Student: The target is a NifU N-terminal domain-containing protein of the NIF FeS cluster assembly system in Alphaproteobacteria, possibly just one domain: MEQIYQDRILVFARAARDATPLENATHRASVSNPTCGDRVDISLIVEGDRIRAVSAAVRGCALCEAGAGLLMGSLDDMPLQTLDDMRADLTAWLGGEDKADINGDVAVFEPVRAIRNRHKCVTLAFEAGVKALSADGDAG

The starting design is a 79-residue minibinder: GYRREFRRYLELVRPYLSPEDIERYERAFSRPDATTEELVDAARASYIAWATNAVGMSEEQQDRIDAAASRLNRAIEAR

A model of the two together, with the target as the first chain:
Amino acid sequence: MEQIYQDRILVFARAARDATPLENATHRASVSNPTCGDRVDISLIVEGDRIRAVSAAVRGCALCEAGAGLLMGSLDDMPLQTLDDMRADLTAWLGGEDKADINGDVAVFEPVRAIRNRHKCVTLAFEAGVKALSADGDAG
Amino acid sequence: GYRREFRRYLELVRPYLSPEDIERYERAFSRPDATTEELVDAARASYIAWATNAVGMSEEQQDRIDAAASRLNRAIEAR
Repeated sequence: MEQIYQDRILVFARAARDATPLENATHRASVSNPTCGDRVDISLIVEGDRIRAVSAAVRGCALCEAGAGLLMGSLDDMPLQTLDDMRADLTAWLGGEDKADINGDVAVFEPVRAIRNRHKCVTLAFEAGVKALSADGDAG
Repeated sequence: GYRREFRRYLELVRPYLSPEDIERYERAFSRPDATTEELVDAARASYIAWATNAVGMSEEQQDRIDAAASRLNRAIEAR
């Protein structure tokens, strides 16, 4: 039943609502989707080549919240490169690329693949993360 | 307030939802003791339900629903 995907996406959206700002963030950025009014404020703690902590605060639709939830569940205490790799893989997979090894948490968003103008809702938090790392590229 | 915004939003999304889901969301928004968190959760669930069934829906109709959902969310938070 299609409700299985809807319920799983909702779990990610709820996780984003519980997010709290990082007091000692090393990197920050904000991005917006002006078409639907979504906004993501991301904060990261980066040490060396690792993301030690991430918070993605969302003002926007439930799909944007779900994308932020996916990000926070995937990037906590992970290699720095994981963020851009996952953003690229998610964007390509939503756009139709067949990826045999797609992450199981990403696969939750299968119903969104057919709805092209909803892809940005899901990817916005990852774009914010990339912007944060690019804006503070010398935060070392 | 938020009950009026919910009714306006629901009129737009009703064609894309099952009768069971509509009854569930109507029940959530009619409870006199509903918390802000419960109302936000119901709004999220309803949004995800129509948005994941939006295949073939025009961009204009999706924008209209997004605007109504935004007004509903603001009204829930303001109560």

Where do they meet?

Tutor: Mostly along the binder's third and fourth helices. The target offers a largely nonpolar patch around I9, L10, A62 and L63, bordered by R14, R17 and E65 and by P111, I115, N117 and R118. All structures and outcomes here come from computation, not experiment. Each variant is built on the incumbent, the best design so far, and compared with it.

Student: Should A45Y/D63H go into affinity maturation?

Tutor: No; it is predicted to undermine binding. Binder A45 only grazes target L10, whereas tyrosine packs there and hydrogen-bonds to target D7. Binder position 63 stays at the fringe of target T35. The added contacts don't explain the loss.

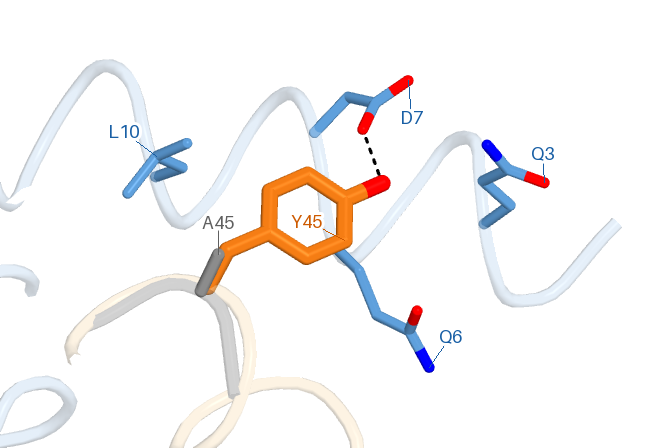
A45Y beside target Q3, Q6, D7 and L10, with the old side chain gray, the new one orange and target residues blue. Only one of the repeated predictions is pictured each time, with dashes for its possible hydrogen bonds; the description keeps to bonds found in a majority of the models.

Student: Does V13I/I48N/A51E do anything to binding?

Tutor: Yes, it greatly weakens predicted binding, leaving no reliable pose. The incumbent's I48 nestles among target Q6, I9, L10 and A62, and its A51 meets target L63. Polar replacements probably suit this greasy surface poorly. Binder V13 has no steady contact to lose.

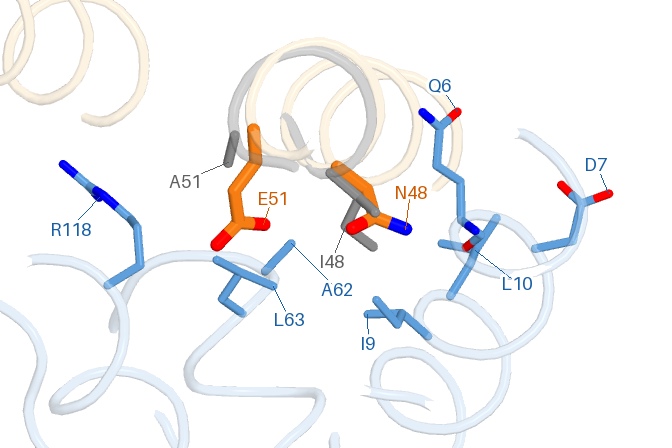
I48N and A51E overlaid on the earlier pose, near target I9, L10, A62 and L63.

Student: Does R44K/A54L/N73D weaken or strengthen binding?

Tutor: Weakens, as modelled. Lysine keeps arginine's salt bridge to target E65 and reaches the target's G60 backbone, but leaves its L10 and A13. Binder L54 rests on target I115 as alanine does, and D73 merely brushes target G60. No single cause stands out.

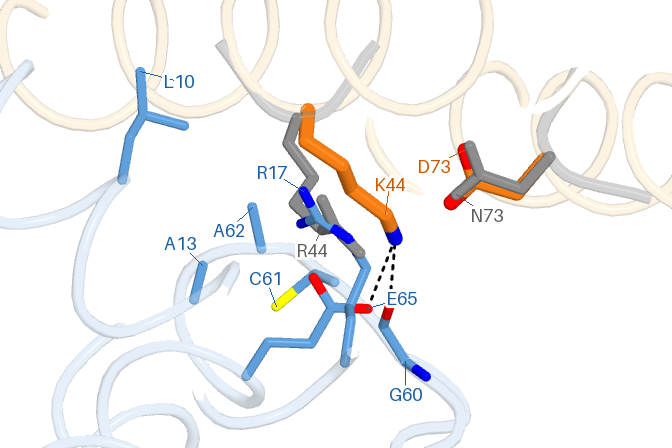
R44K and N73D with target L10, A13, R17, G60 and E65.

Student: Is D41L/I48L worth carrying forward?

Tutor: No; predicted binding drops sharply, and the pose becomes uncertain. Leucine cannot replace binder D41's salt bridge to target R14. At binder position 48 it stays hydrophobic but branches differently, which may spoil the fit.

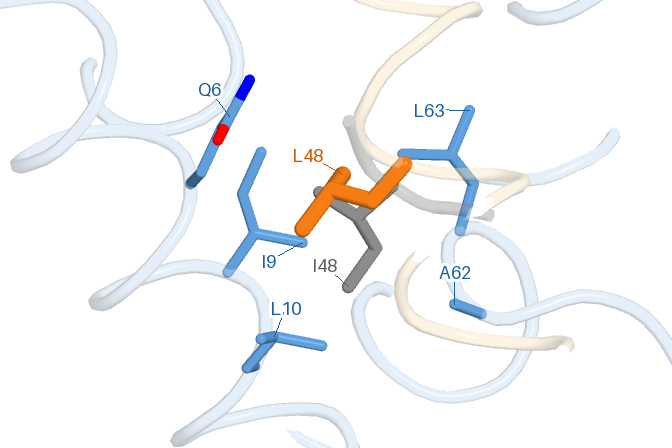
I48L among target Q6, I9, L10, A62 and L63.

Student: Does V40E/I48M have any effect?

Tutor: Yes, a large predicted weakening, with no dependable pose. Binder V40 lies against target R17, so glutamate looks like a plausible partner. But methionine also removes I48's branched shape from the nonpolar patch, and the effects can't be separated.

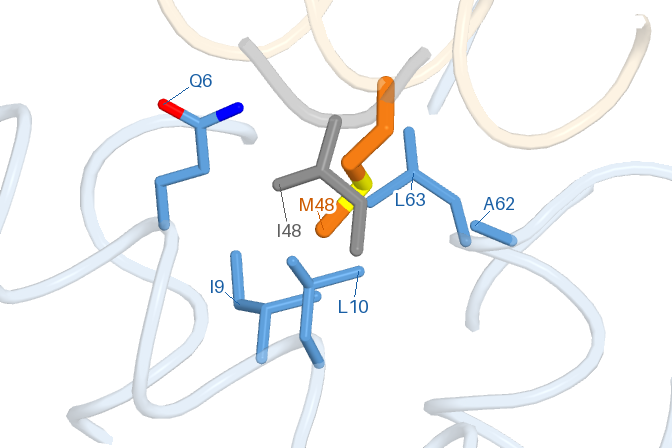
I48M beside target Q6, I9, L10, A62 and L63.

Student: Is binding weaker or stronger with R44N/E59R/E77S?

Tutor: Neither; predicted binding is about steady, so the incumbent stays. Binder N44 touches target A62 and hydrogen-bonds to target E65, replacing arginine's salt bridge. Binder E77's bridge to target R17 goes, as does E59's faint touch on target N117. Perhaps removing R44's positive charge from beside R17 offsets these losses.

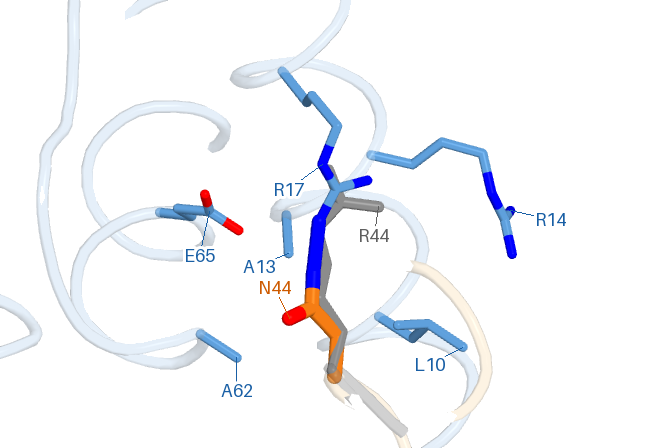
R44N with target L10, R17, A62 and E65.

Student: Should V40I/A45D go in?

Tutor: No; it is expected to undermine binding badly. Isoleucine packs on target R17 just as valine does. Aspartate presses on target L10, which alanine hardly reaches, and putting a charge against leucine may be the cost.

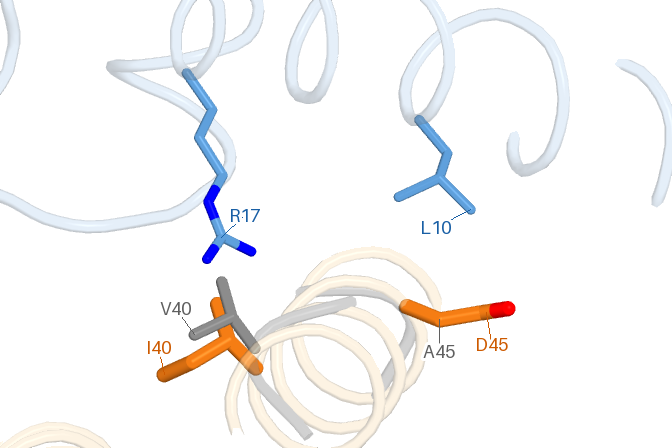
V40I and A45D with target L10 and R17.

Student: Does Y47F/W50Q/A51S affect binding at all?

Tutor: Yes, it strengthens predicted binding, and this variant becomes the incumbent. Phenylalanine gives up tyrosine's hydrogen bond to target R118 and its contact with L63, packing on the target's C61, A62 and R118. Binder Q50 remains peripheral, and S51 touches target L63 more lightly than alanine. Binder A54 eases off target I115, while Q62 trades a hydrogen bond with target R118 for one to the N117 backbone. The ring may sit better without its hydroxyl, but no change can be credited alone.

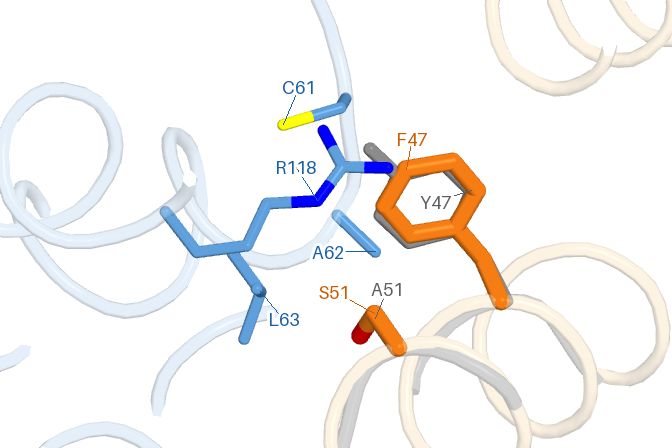
Y47F and A51S near target C61, A62, L63 and R118.

Student: Does A54D/Q62H weaken or strengthen it?

Tutor: Weakens, greatly, in the prediction. Histidine still hydrogen-bonds to target N117, but loses glutamine's backbone bond and its packing on target R118. Aspartate sets a charge near the target's hydrophobic I115, though it scarcely touches. Either could hurt.

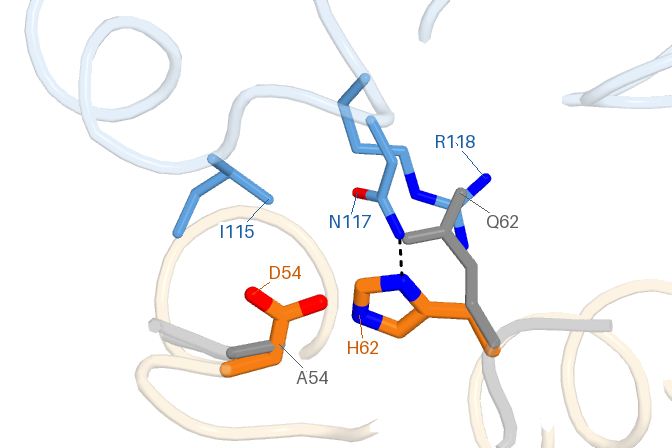
Q62H and A54D with target I115, N117 and R118.

Student: Does R24D/A45V/V55I belong in the next design?

Tutor: No; computed binding falls steeply, with no trustworthy pose. The incumbent's R24 and A45 only skim target Q3 and L10, while its V55 packs on target I115. Extra bulk at 45 or 55 might crowd the interface, but that is a guess.

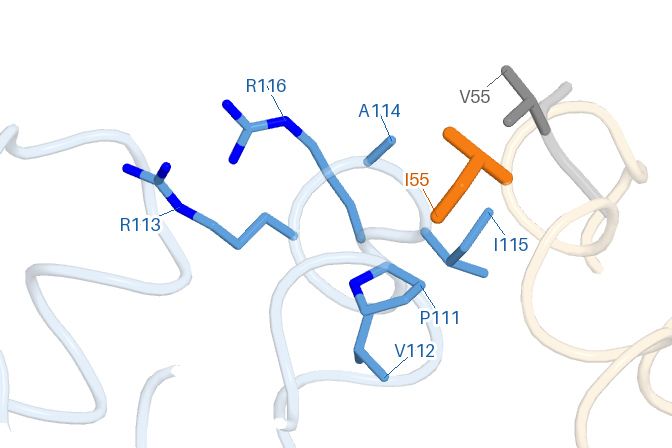
V55I overlaid on the earlier pose, beside the target stretch from P111 to R116.

Student: Does I48K/E59S make a difference?

Tutor: Yes, predicted binding is far weaker, and no convincing pose emerges. Binder E59 hardly touches target N117, so the likelier cause is lysine bringing a charge between target I9, L10 and A62.

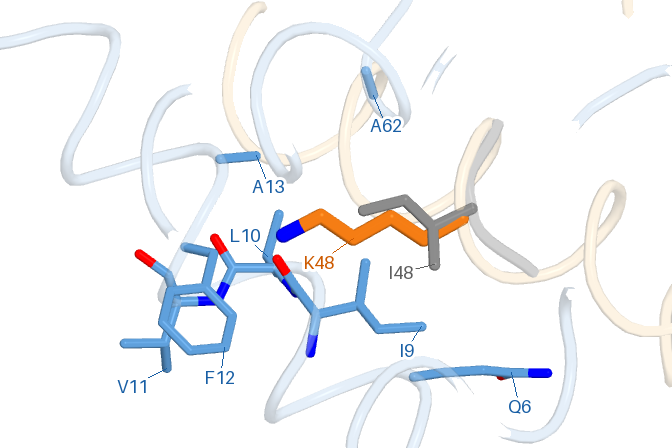
I48K overlaid on the earlier pose, near target Q6, I9, L10 and A62.

Student: Which way does F47Y/I48V move binding?

Tutor: Far down, as modelled. Tyrosine regains its hydrogen bond to target R118 and valine stays on target Q6, I9 and L10, but neither packs on target A62. Binder V55 also comes off target I115. Valine may be too short to fill the site, though the restored hydroxyl could contribute.

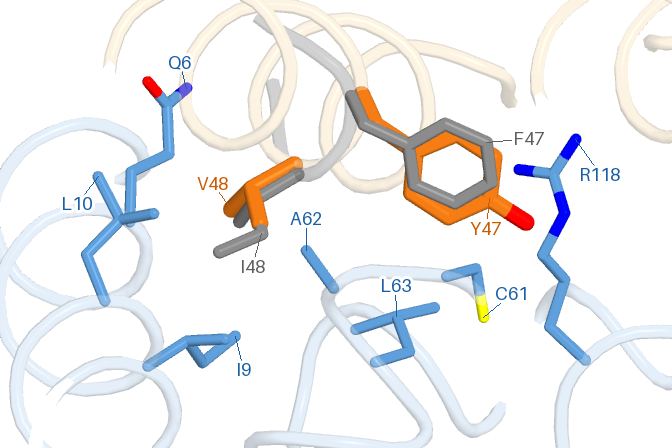
I48V and F47Y with target I9, L10, A62 and R118.

Student: Should V40Q/V55W be kept?

Tutor: No; it is predicted to undermine binding severely. Glutamine loses valine's steady contact with target R17, and tryptophan lies on target A114 instead of I115. Compact side chains seem to fit these spots better.

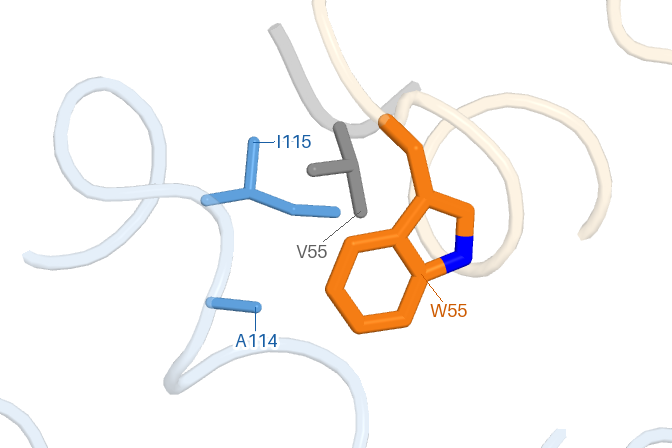
V55W beside target A114 and I115.

Student: Does D21L/E37G do anything?

Tutor: Yes, it sharply weakens predicted binding. Binder position 21 has no steady contact either way. The incumbent's E37 forms a salt bridge with target R17, which glycine removes, perhaps loosening the helix too. Binder Q62 also loses its hold on the target's N117 backbone and R118.

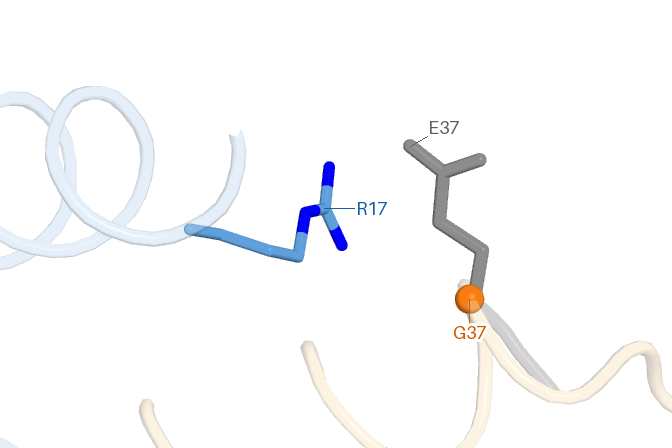
E37G near target R17.

Student: Does S51M/T52Y weaken or strengthen binding?

Tutor: Weakens, by a wide computed margin. Methionine packs on target L63, P111 and V112, where serine makes only light contacts. Tyrosine drops threonine's hydrogen bond to target Q6, spreads over the target's E2, Y5, Q6, I9 and P111, and bonds to its V108 backbone. Yet binder R44 leaves target L10 and R17, and F47 leaves target C61. The combined bulk may lever the helix out of place.

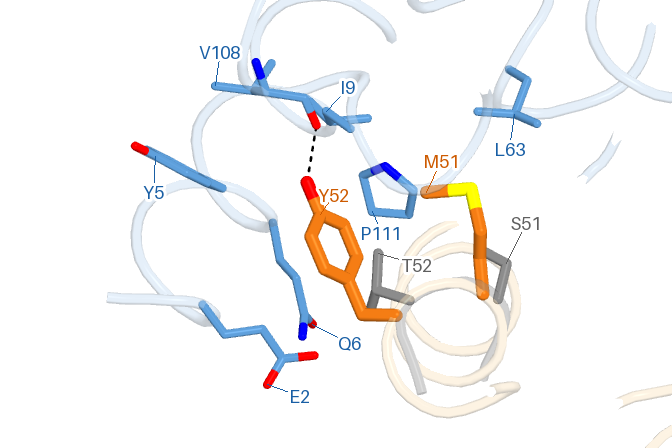
T52Y and S51M, with the old binder overlaid on the new pose, near target Y5, Q6, I9, L63 and P111.

Student: Should E37Q/Q62Y go forward?

Tutor: No; expected binding is much weaker. Neutral Q37 loses the salt bridge to target R17. Tyrosine still packs on target N117 and R118 but lacks glutamine's backbone hydrogen bond. Both polar losses plausibly matter.

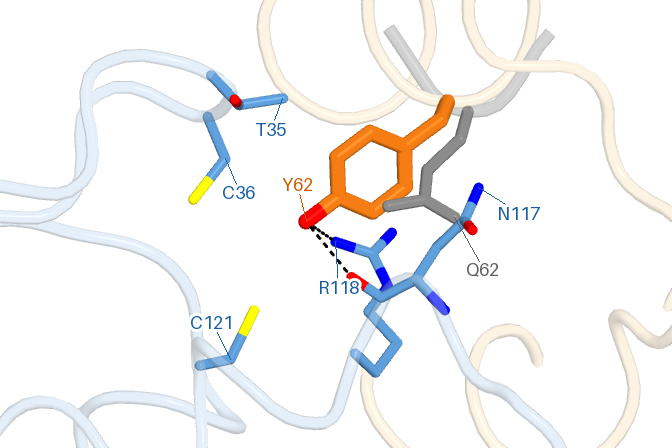
Q62Y with target T35, C36, N117 and R118.

Student: Does R44S/T52L alter binding?

Tutor: Yes, it strengthens predicted binding, making a new incumbent. Serine gives up arginine's packing and its salt bridge to target E65, but hydrogen-bonds to target R17, where arginine places like charges together. Leucine exchanges threonine's hydrogen bond for packing on target Q6, P111 and V112, although binder Q62 loses its bond to the target's N117 backbone. Less repulsion and better nonpolar cover could both help. That fits the variants with K44, still positive and predicted weaker, and N44, neutral and steady, though none isolates the position.

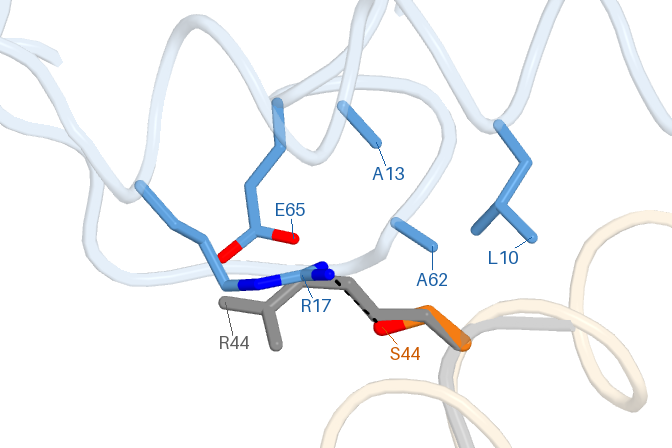
R44S with target L10, A13, R17, A62 and E65.

Student: Which design is best overall?

Tutor: This incumbent, carrying R44S/Y47F/W50Q/A51S/T52L. It has a confidently modelled interface and is predicted to bind far better than the start: GYRREFRRYLELVRPYLSPEDIERYERAFSRPDATTEELVDAASASFIAQSLNAVGMSEEQQDRIDAAASRLNRAIEAR

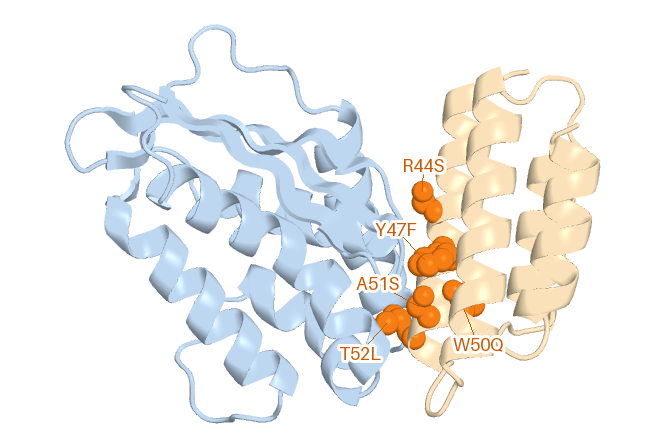
The final complex, target pale blue and binder pale orange, with side chains that differ from the start as orange spheres.

Student: What does this target want from a binder?

Tutor: The predictions favor a closely fitted hydrophobic center: binder I48 against target Q6, I9, L10 and A62, F47 against C61, A62 and R118, L52 against P111 and V112, and V55 against I115. Every variant replacing I48 fares far worse, even conservatively, though always alongside other changes.

At the rim, they favor acidic partners for the target's arginines, with binder D41 bridging R14 and R17, and D66 bridging R118. Binder V40 and a small, neutral S44 also meet target R17, while Q62 hydrogen-bonds to target N117. Variants replacing binder E37 fare badly, although it ends up near the like-charged target D18, so its role is less certain.

They disfavor charges against the nonpolar patch, a positive side chain beside target R17, larger residues at binder positions 45, 54 and 55, rings at 62, and bulk at 51 and 52 together. These are inferences from combined changes, and added contacts help only if the central fit appears to survive.